# Fitting a nanobody to a helical surface on a DUF1799 protein

A surface that mixes hydrophobic and charged side chains poses a double problem: a binder must cover the greasy parts without stranding a charge away from water. Here that surface lay on the helices of a DUF1799 domain-containing protein from an unclassified Nitratiruptor, and the binder was a nanobody. All structures and binding effects below are model predictions, not experimental findings.

Target: MPESVQEIVDFFHKINTQWRIAPMGGVIGLDYMAVIEIARIYEFELTTFAMDVIREMERFYIERQNNGSR

Starting nanobody: QVQLQESGGGLVQPGGSLRLSCAASGRTSGIVLMSWFRQAPGKEREFVAVAFASGGRTFYADSVQGRFTVSRDDAKNTVYLQMNSLKPEDTAVYYCAIVILDFGRPPDFYWGQGTQVTVSA

Modelled complex:
């Protein structure tokens, strides 16, 4: 069974240090190798549903972070 | 900080329809998702549907896929749940929840108080 959206959001907080940053300072995206390792450590199941939710949150974060820097 | 107000619950016969609404007020900048959960008597709260902001996707629990539709009006900070082909098994308190993604703060859920939906023969 896919993780609850609430549990996925809680996990997102744990990976909120794993952003890749461009040399010019913009956010590129999450380091998914790190995301996978952190998920393993916290025993969080990365289902396809969880990955889809994470990607939507990633997209939102990038859009707001990069627009805010302008 | 954020207040959520659900409405639209009630009593309906099997096969009927209801439309739930949830309006967010207060600090509403940065709402990344608006979602619905439900809790039937004697059961744990379970995920129903979620809508992401601005070109984002929607996701549904398997039990409601094809019968329920979630949508957002971002101008009103309001999420809707259109529930069609209702079954007695859909009887529950329905909760609205949102997540705000804000810089320098952890994301967390903000929960509404719930609205009762009863589907009885």
């Amino acid at each position: 069974m896919p993780e609850s959206v609430q549990e996925i959001v809680d996990f997102f907080h744990k990976i909120n240090t794993q952003w890749r940053i461009a040399p010019m300072g913009g956010v590129i995206g999450l380091d998914y190798m790190a995301v996978i390792e952190i998920a393993r450590i916290y025993e969080f199941e990365l289902t396809t549903f969880a990955m889809d939710v994470i990607r939507e949150m990633e997209r939102f974060y990038i859009e707001r972070q990069n627009n805010g820097s302008r | 900080q954020v207040q959520l107000q659900e409405s639209g619950g009630g009593l309906v016969q099997p096969g009927g329809s209801l439309r739930l609404s949830c309006a967010a007020s207060g600090r509403t900048s940065g709402i990344v998702l608006m979602s619905w959960f439900r809790q039937a008597p004697g059961k744990e709260r379970e995920f129903v549907a979620v809508a992401f902001a601005s070109g984002g996707r929607t996701f549904y629990a398997d039990s409601v896929q094809g019968r329920f539709t979630v949508s957002r009006d971002d101008a009103k900070n309001t999420v809707y749940l259109q529930m069609n082909s209702l079954k007695p098994e859909d009887t529950a308190v329905y909760y609205c929840a949102i997540v705000i993604l804000d810089f320098g703060r952890p994301p967390d859920f903000y929960w509404g108080q719930g609205t009762q939906v009863t589907v009885s023969a």

Numbering runs sequentially along each chain, without an antibody scheme. Every mutation was made in the binder, and each mutant was compared with the working design, the best so far.

## 1. F52->Y and F109->K

Binder F52, in CDR2, rested against target V53, E56 and M57; F109, in CDR3, covered target V5, Q6 and V9. With both mutations adopted, the binder was predicted to bind far more loosely. No reliable pose emerged. Either a hydroxyl or a charge may have been costly on these largely hydrophobic patches.

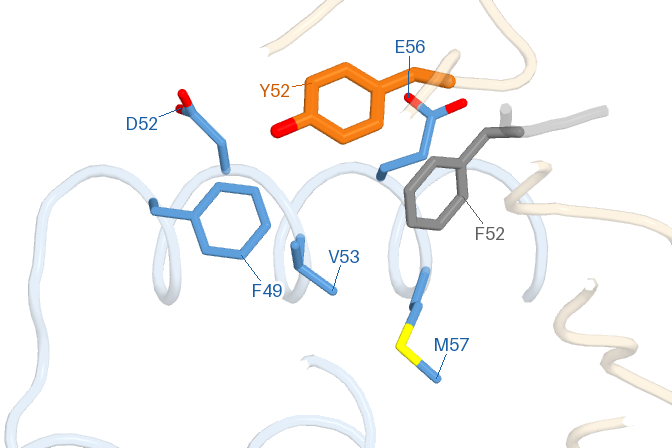
F52->Y, with the old side chain gray, the new one orange, and target F49, D52, V53, E56 and M57 blue. The close-ups each come from a single predicted structure, whose polar contacts are dashed; only those that persist from model to model count as bonds in the text.

## 2. F103->Y

In CDR3, binder F103 lay against target Y61, R64 and Q65. Tyrosine there was a neutral change for predicted binding. It kept only the Q65 contact, suggesting that the others mattered little.

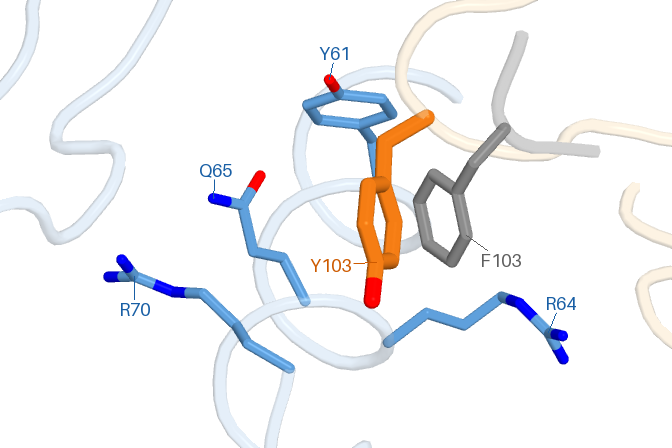
F103->Y beside target Y61, R64, Q65 and R70.

## 3. L33->M and F59->H

Binder L33, in CDR1, grazed target V5 and V9; F59, in CDR2, spanned target F49, D52 and E56. For this mutant, predicted binding persisted about unchanged. Methionine reached target V5, V53 and M57, while histidine retained only F49, so gain and loss may have cancelled.

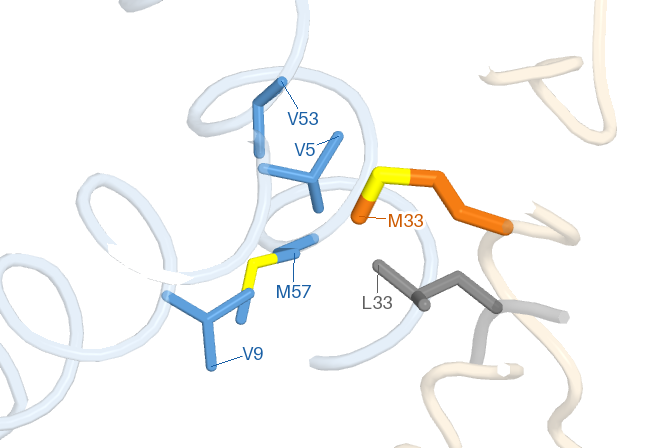
L33->M among target V5, V9, V53 and M57.

## 4. V32->P and R105->S

Binder V32, in CDR1, touched target M57 and F60, whereas R105, in CDR3, had no lasting partner. With these mutations applied, modelled binding stayed flat. Proline kept only target F60, and serine found no partner. New backbone hydrogen bonds from CDR2 to target E56 perhaps compensated.

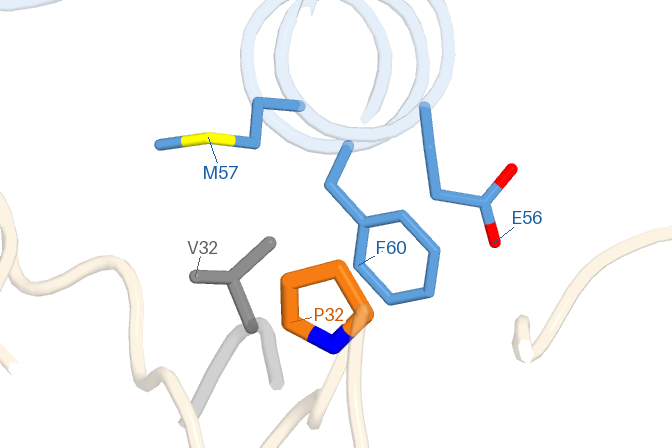
V32->P near target E56, M57 and F60.

## 5. V99->I

Binder V99, in CDR3, sat against target V9. After this mutation, the complex was expected to form less readily. The model could not place the mutant with confidence; possibly there was no room for another carbon.

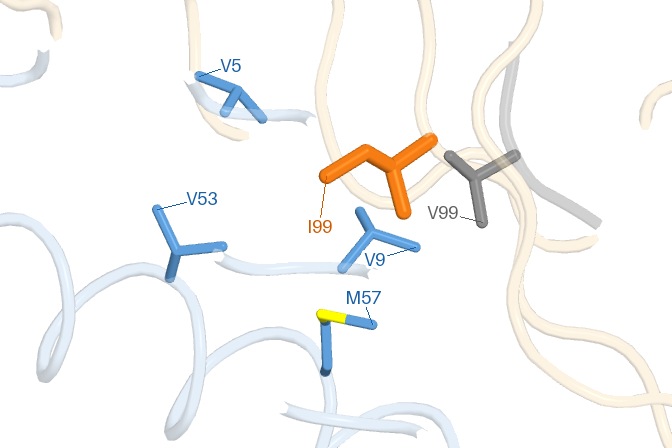
V99->I with target V5, V9, V53 and M57.

## 6. V32->I

This mutation enlarged binder V32 where it met target M57 and F60. The bottom line was poorer predicted binding. The pose was uncertain, but extra bulk on a side chain branched next to the backbone may have fitted badly.

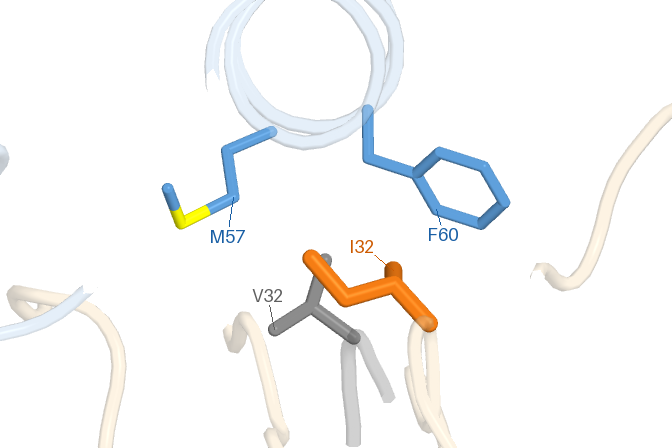
V32->I beside target M57 and F60.

## 7. F52->D

Aspartate replaced the binder ring lying across target V53, E56 and M57. This mutant was predicted to bind more loosely. No dependable pose was found. The mutation probably both removed hydrophobic cover and put a negative charge near target E56.

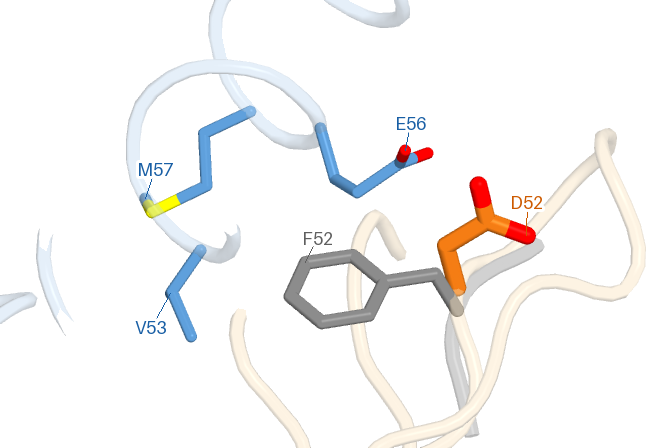
F52->D against target V53, E56 and M57.

## 8. V32->L and S54->G

Binder V32 contacted target M57 and F60, and S54, in CDR2, made a backbone hydrogen bond to target R59. Together, these mutations improved predicted binding, and the mutant became the working design. Leucine kept both contacts, while glycine only brushed R59. Binder F37 gained contact with target Q6, and P107 a backbone hydrogen bond to target H13. Leucine's more distant branch may have fitted better than isoleucine's, though glycine's flexibility could equally have helped.

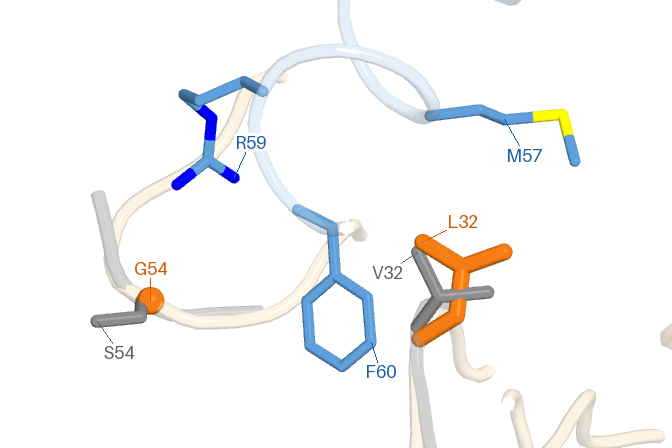
V32->L and S54->G with target M57, R59 and F60.

## 9. R57->Y and F59->E

In CDR2, binder R57 formed a salt bridge with target D52 and a backbone hydrogen bond with E56; F59 covered target F49, D52, V53 and E56. For this mutant, predicted binding deteriorated sharply. No credible pose remained. Removing a positive charge and adding a negative one beside two target acids probably caused repulsion.

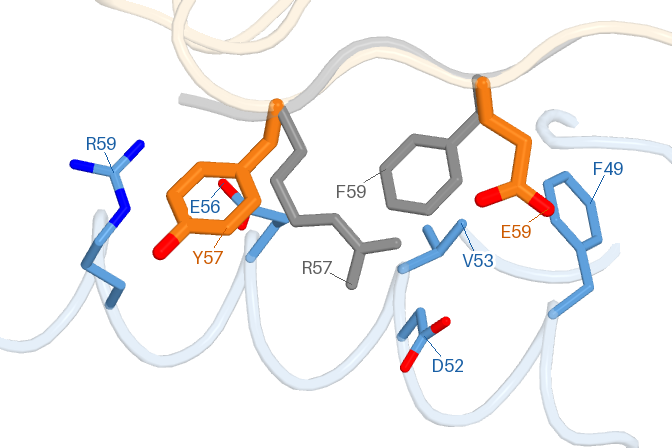
R57->Y and F59->E laid onto the earlier design's pose, with target F49, D52, V53, E56 and R59.

## 10. L32->Y

Binder L32 leaned on target M57 and F60. With tyrosine in its place, modelled binding went down. The ring kept both contacts, added target E56 and hydrogen-bonded to the M57 backbone. These gains did not explain the decline; perhaps the ring was too bulky.

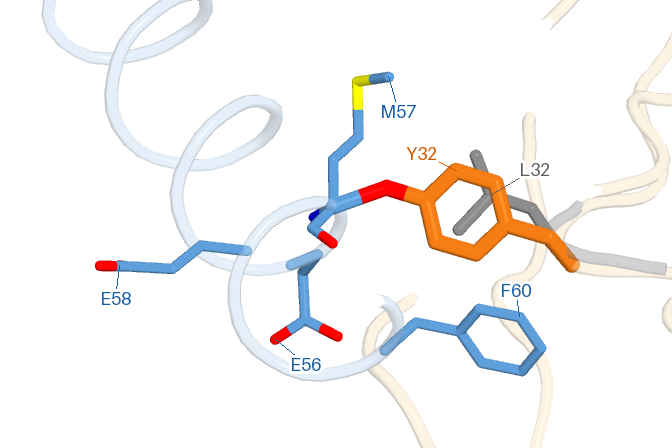
L32->Y beside target E56, M57, E58 and F60.

## 11. L33->Y and G56->N

Binder L33 skimmed target V5 and V9, and G56, in CDR2, skimmed target E56 and R59. After both mutations, the complex was expected to form much less readily. Its geometry was unresolved. Tyrosine may have crowded the interface, or the loop may have needed glycine's backbone freedom.

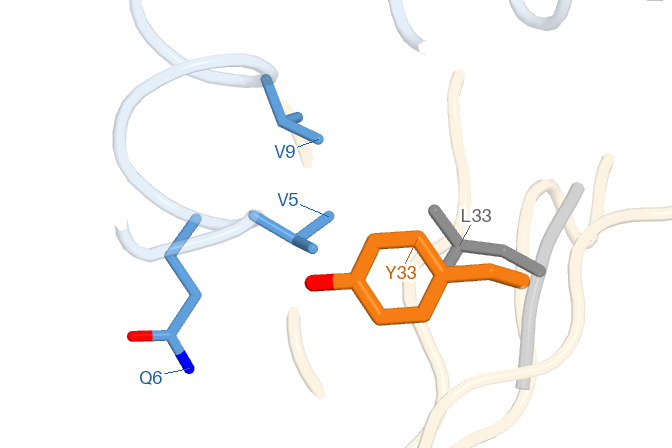
L33->Y near target V5, Q6 and V9.

## 12. L101->M and P107->I

In CDR3, binder L101 touched target F60 and Y61; P107 touched target V9 and H13. The net result was improved predicted binding, and both mutations entered the working design. Methionine added target F12 and M57. Isoleucine exchanged target V9 for F12 and preserved the backbone hydrogen bond to H13. Fuller coverage of this hydrophobic patch was the likely reason, with neither mutation isolated.

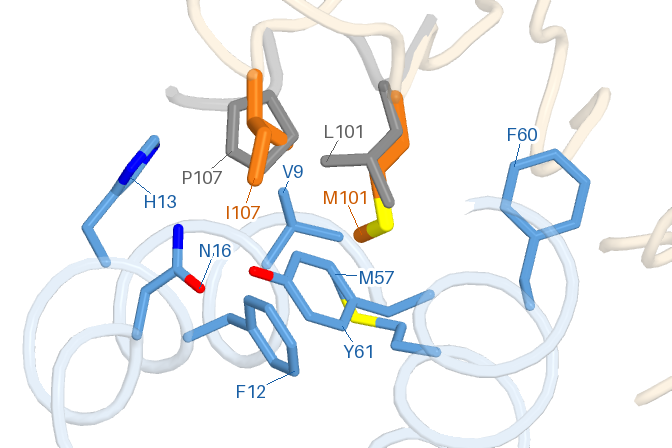
L101->M and P107->I among target V9, F12, H13, N16, M57, F60 and Y61.

## 13. G30->N and F59->L

Binder G30, in CDR1, only grazed target F60 and R64, while F59 lay on target F49 and D52. Once mutated, the binder was predicted to hold the target more loosely. Asparagine hydrogen-bonded to target R64 and leucine kept both old partners, but binder I107 lost target F12. Leucine may have been a poor substitute for a flat ring.

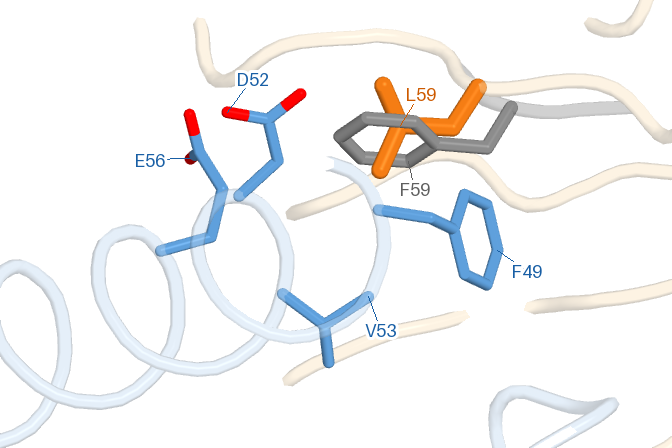
F59->L with target F49, D52, V53 and E56.

## 14. G56->T and F103->I

Binder G56 lightly touched target E56, and F103 now contacted just target Q65. This pair was a major setback for predicted binding. Threonine made no stable contact, while isoleucine reached target Y61, R64 and Q65. The contacts offered little explanation, though both mutants lacking binder G56 had fared badly, hinting at loop strain.

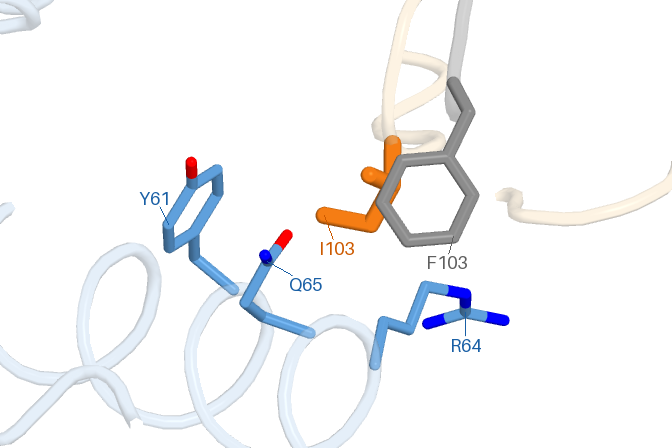
F103->I beside target Y61, R64 and Q65.

## 15. L33->I and F59->Q

Binder L33 lay at the fringe of target V5 and V9, and F59 against target F49 and D52. For this mutant, computed binding deteriorated greatly. Isoleucine met target V5; glutamine kept F49 and hydrogen-bonded to D52. Binder F37 and R57 lost their packing with target Q6 and E56, respectively. The new hydrogen bond perhaps could not repay the lost ring, although isoleucine may have shared the blame.

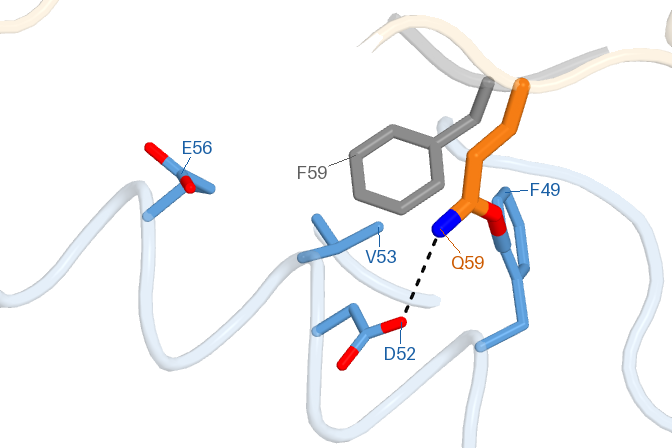
F59->Q near target F49, D52, V53 and E56.

## 16. G30->N and D108->I

Binder G30 brushed target F60 and R64; D108, in CDR3, had no persistent contact. With both mutations applied, predicted binding went up, and this became the working design. Asparagine settled against both target residues and hydrogen-bonded to R64. Isoleucine found no partner, but removing a charge may have helped indirectly. Binder I107 again lost target F12, which made F59->L the likelier liability in mutant 13.

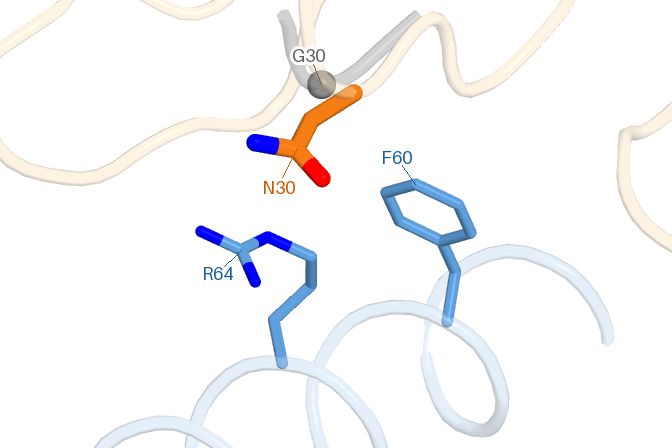
G30->N with target F60 and R64.

## 17. A53->F

Binder A53, in CDR2, touched target F60 and made a backbone hydrogen bond to target R59. After this mutation, the complex was expected to form more readily, so it joined the working design. Phenylalanine kept the bond but lost the F60 contact, while binder G54 gained a backbone hydrogen bond to target R59. The ring may therefore have helped by positioning the loop.

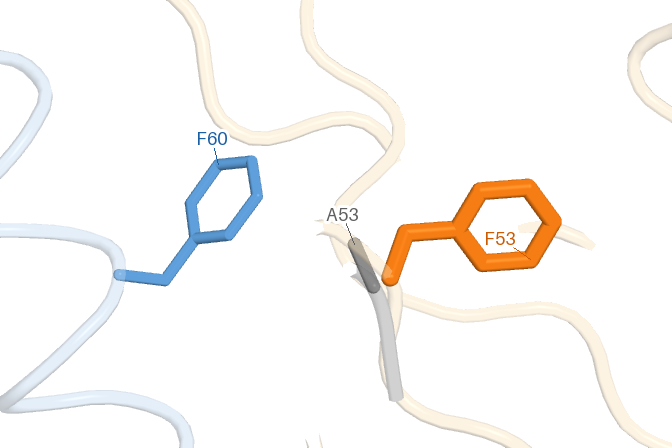
A53->F beside target F60.

## 18. S35->N and G54->K

Binder S35, in CDR1, scarcely reached target V5, and the G54 backbone bonded to target R59. The upshot was much poorer predicted binding. The pose shifted: asparagine pressed on target V5, lysine merely grazed target E63, and binder F37 lost target V5 and Q6. Crowding at V5, or a positive charge near R59, could have displaced the binder.

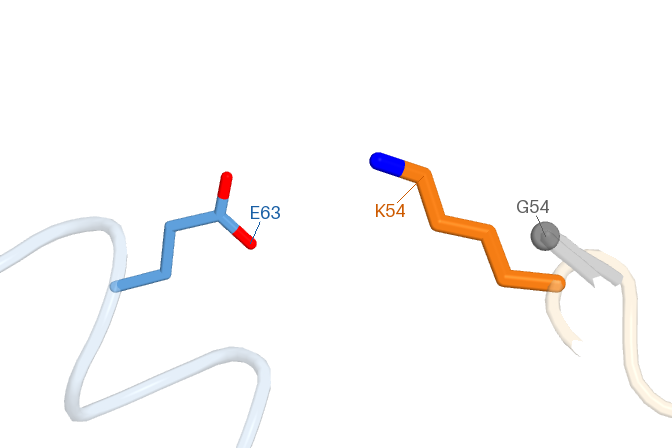
G54->K with target E63, the old binder laid onto the new pose.

## 19. F52->I and F109->W

Binder F52 covered target V53 and E56; F109 covered target V5, Q6 and V9. With these mutations adopted, the binder was predicted to bind far more loosely. Isoleucine kept both partners, but tryptophan lost target V5, and CDR2 lost its backbone hydrogen bonds to target R59. Either change in shape may have unseated the loops.

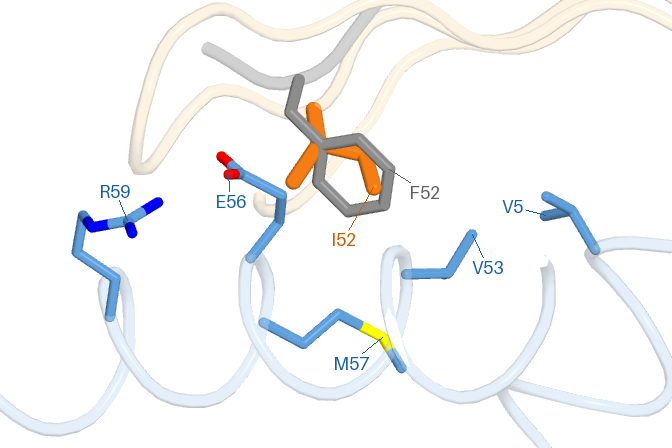
F52->I among target V5, V53, E56, M57 and R59.

## What the target asked of a binder

The best design was mutant 17, carrying G30->N, V32->L, A53->F, S54->G, L101->M, P107->I and D108->I. It was predicted to bind far better than the start, with a confidently modelled interface.

Final nanobody: QVQLQESGGGLVQPGGSLRLSCAASGRTSNILLMSWFRQAPGKEREFVAVAFFGGGRTFYADSVQGRFTVSRDDAKNTVYLQMNSLKPEDTAVYYCAIVIMDFGRPIIFYWGQGTQVTVSA

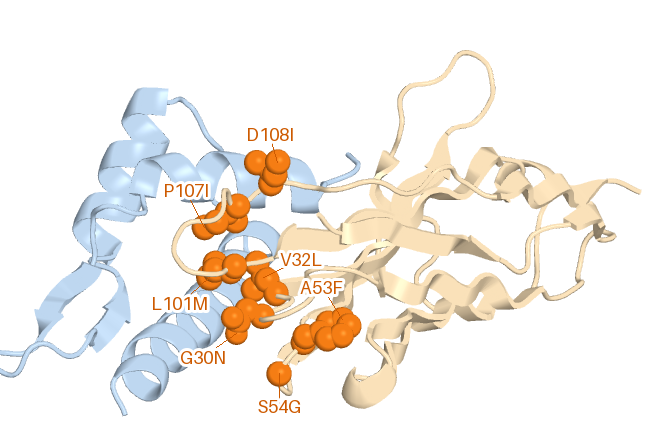
The final complex, with the target pale blue, the binder pale orange, and side chains differing from the start as orange spheres.

The predictions favored broad hydrophobic cover. Binder F37, F47, F109 and W111 gathered around target V5 and Q6, while the F52 and F59 rings covered the stretch from target F49 to E56. Aliphatic side chains at binder L32, M101 and I107 suited the patch around target F12, M57 and F60.

They also favored a few polar anchors: binder R57 paired with target D52, binder N30 beside target R64, and backbone hydrogen bonds from binder F53 and G54 to target R59 and from binder I107 to target H13.

They argued against acids facing target D52 and E56, isoleucine at binder positions 32 and 99, and tyrosine at 32. Less certainly, since those mutations came in pairs, they favored keeping binder F109 and the glycines at 54 and 56. An added contact or hydrogen bond did not by itself guarantee better predicted binding.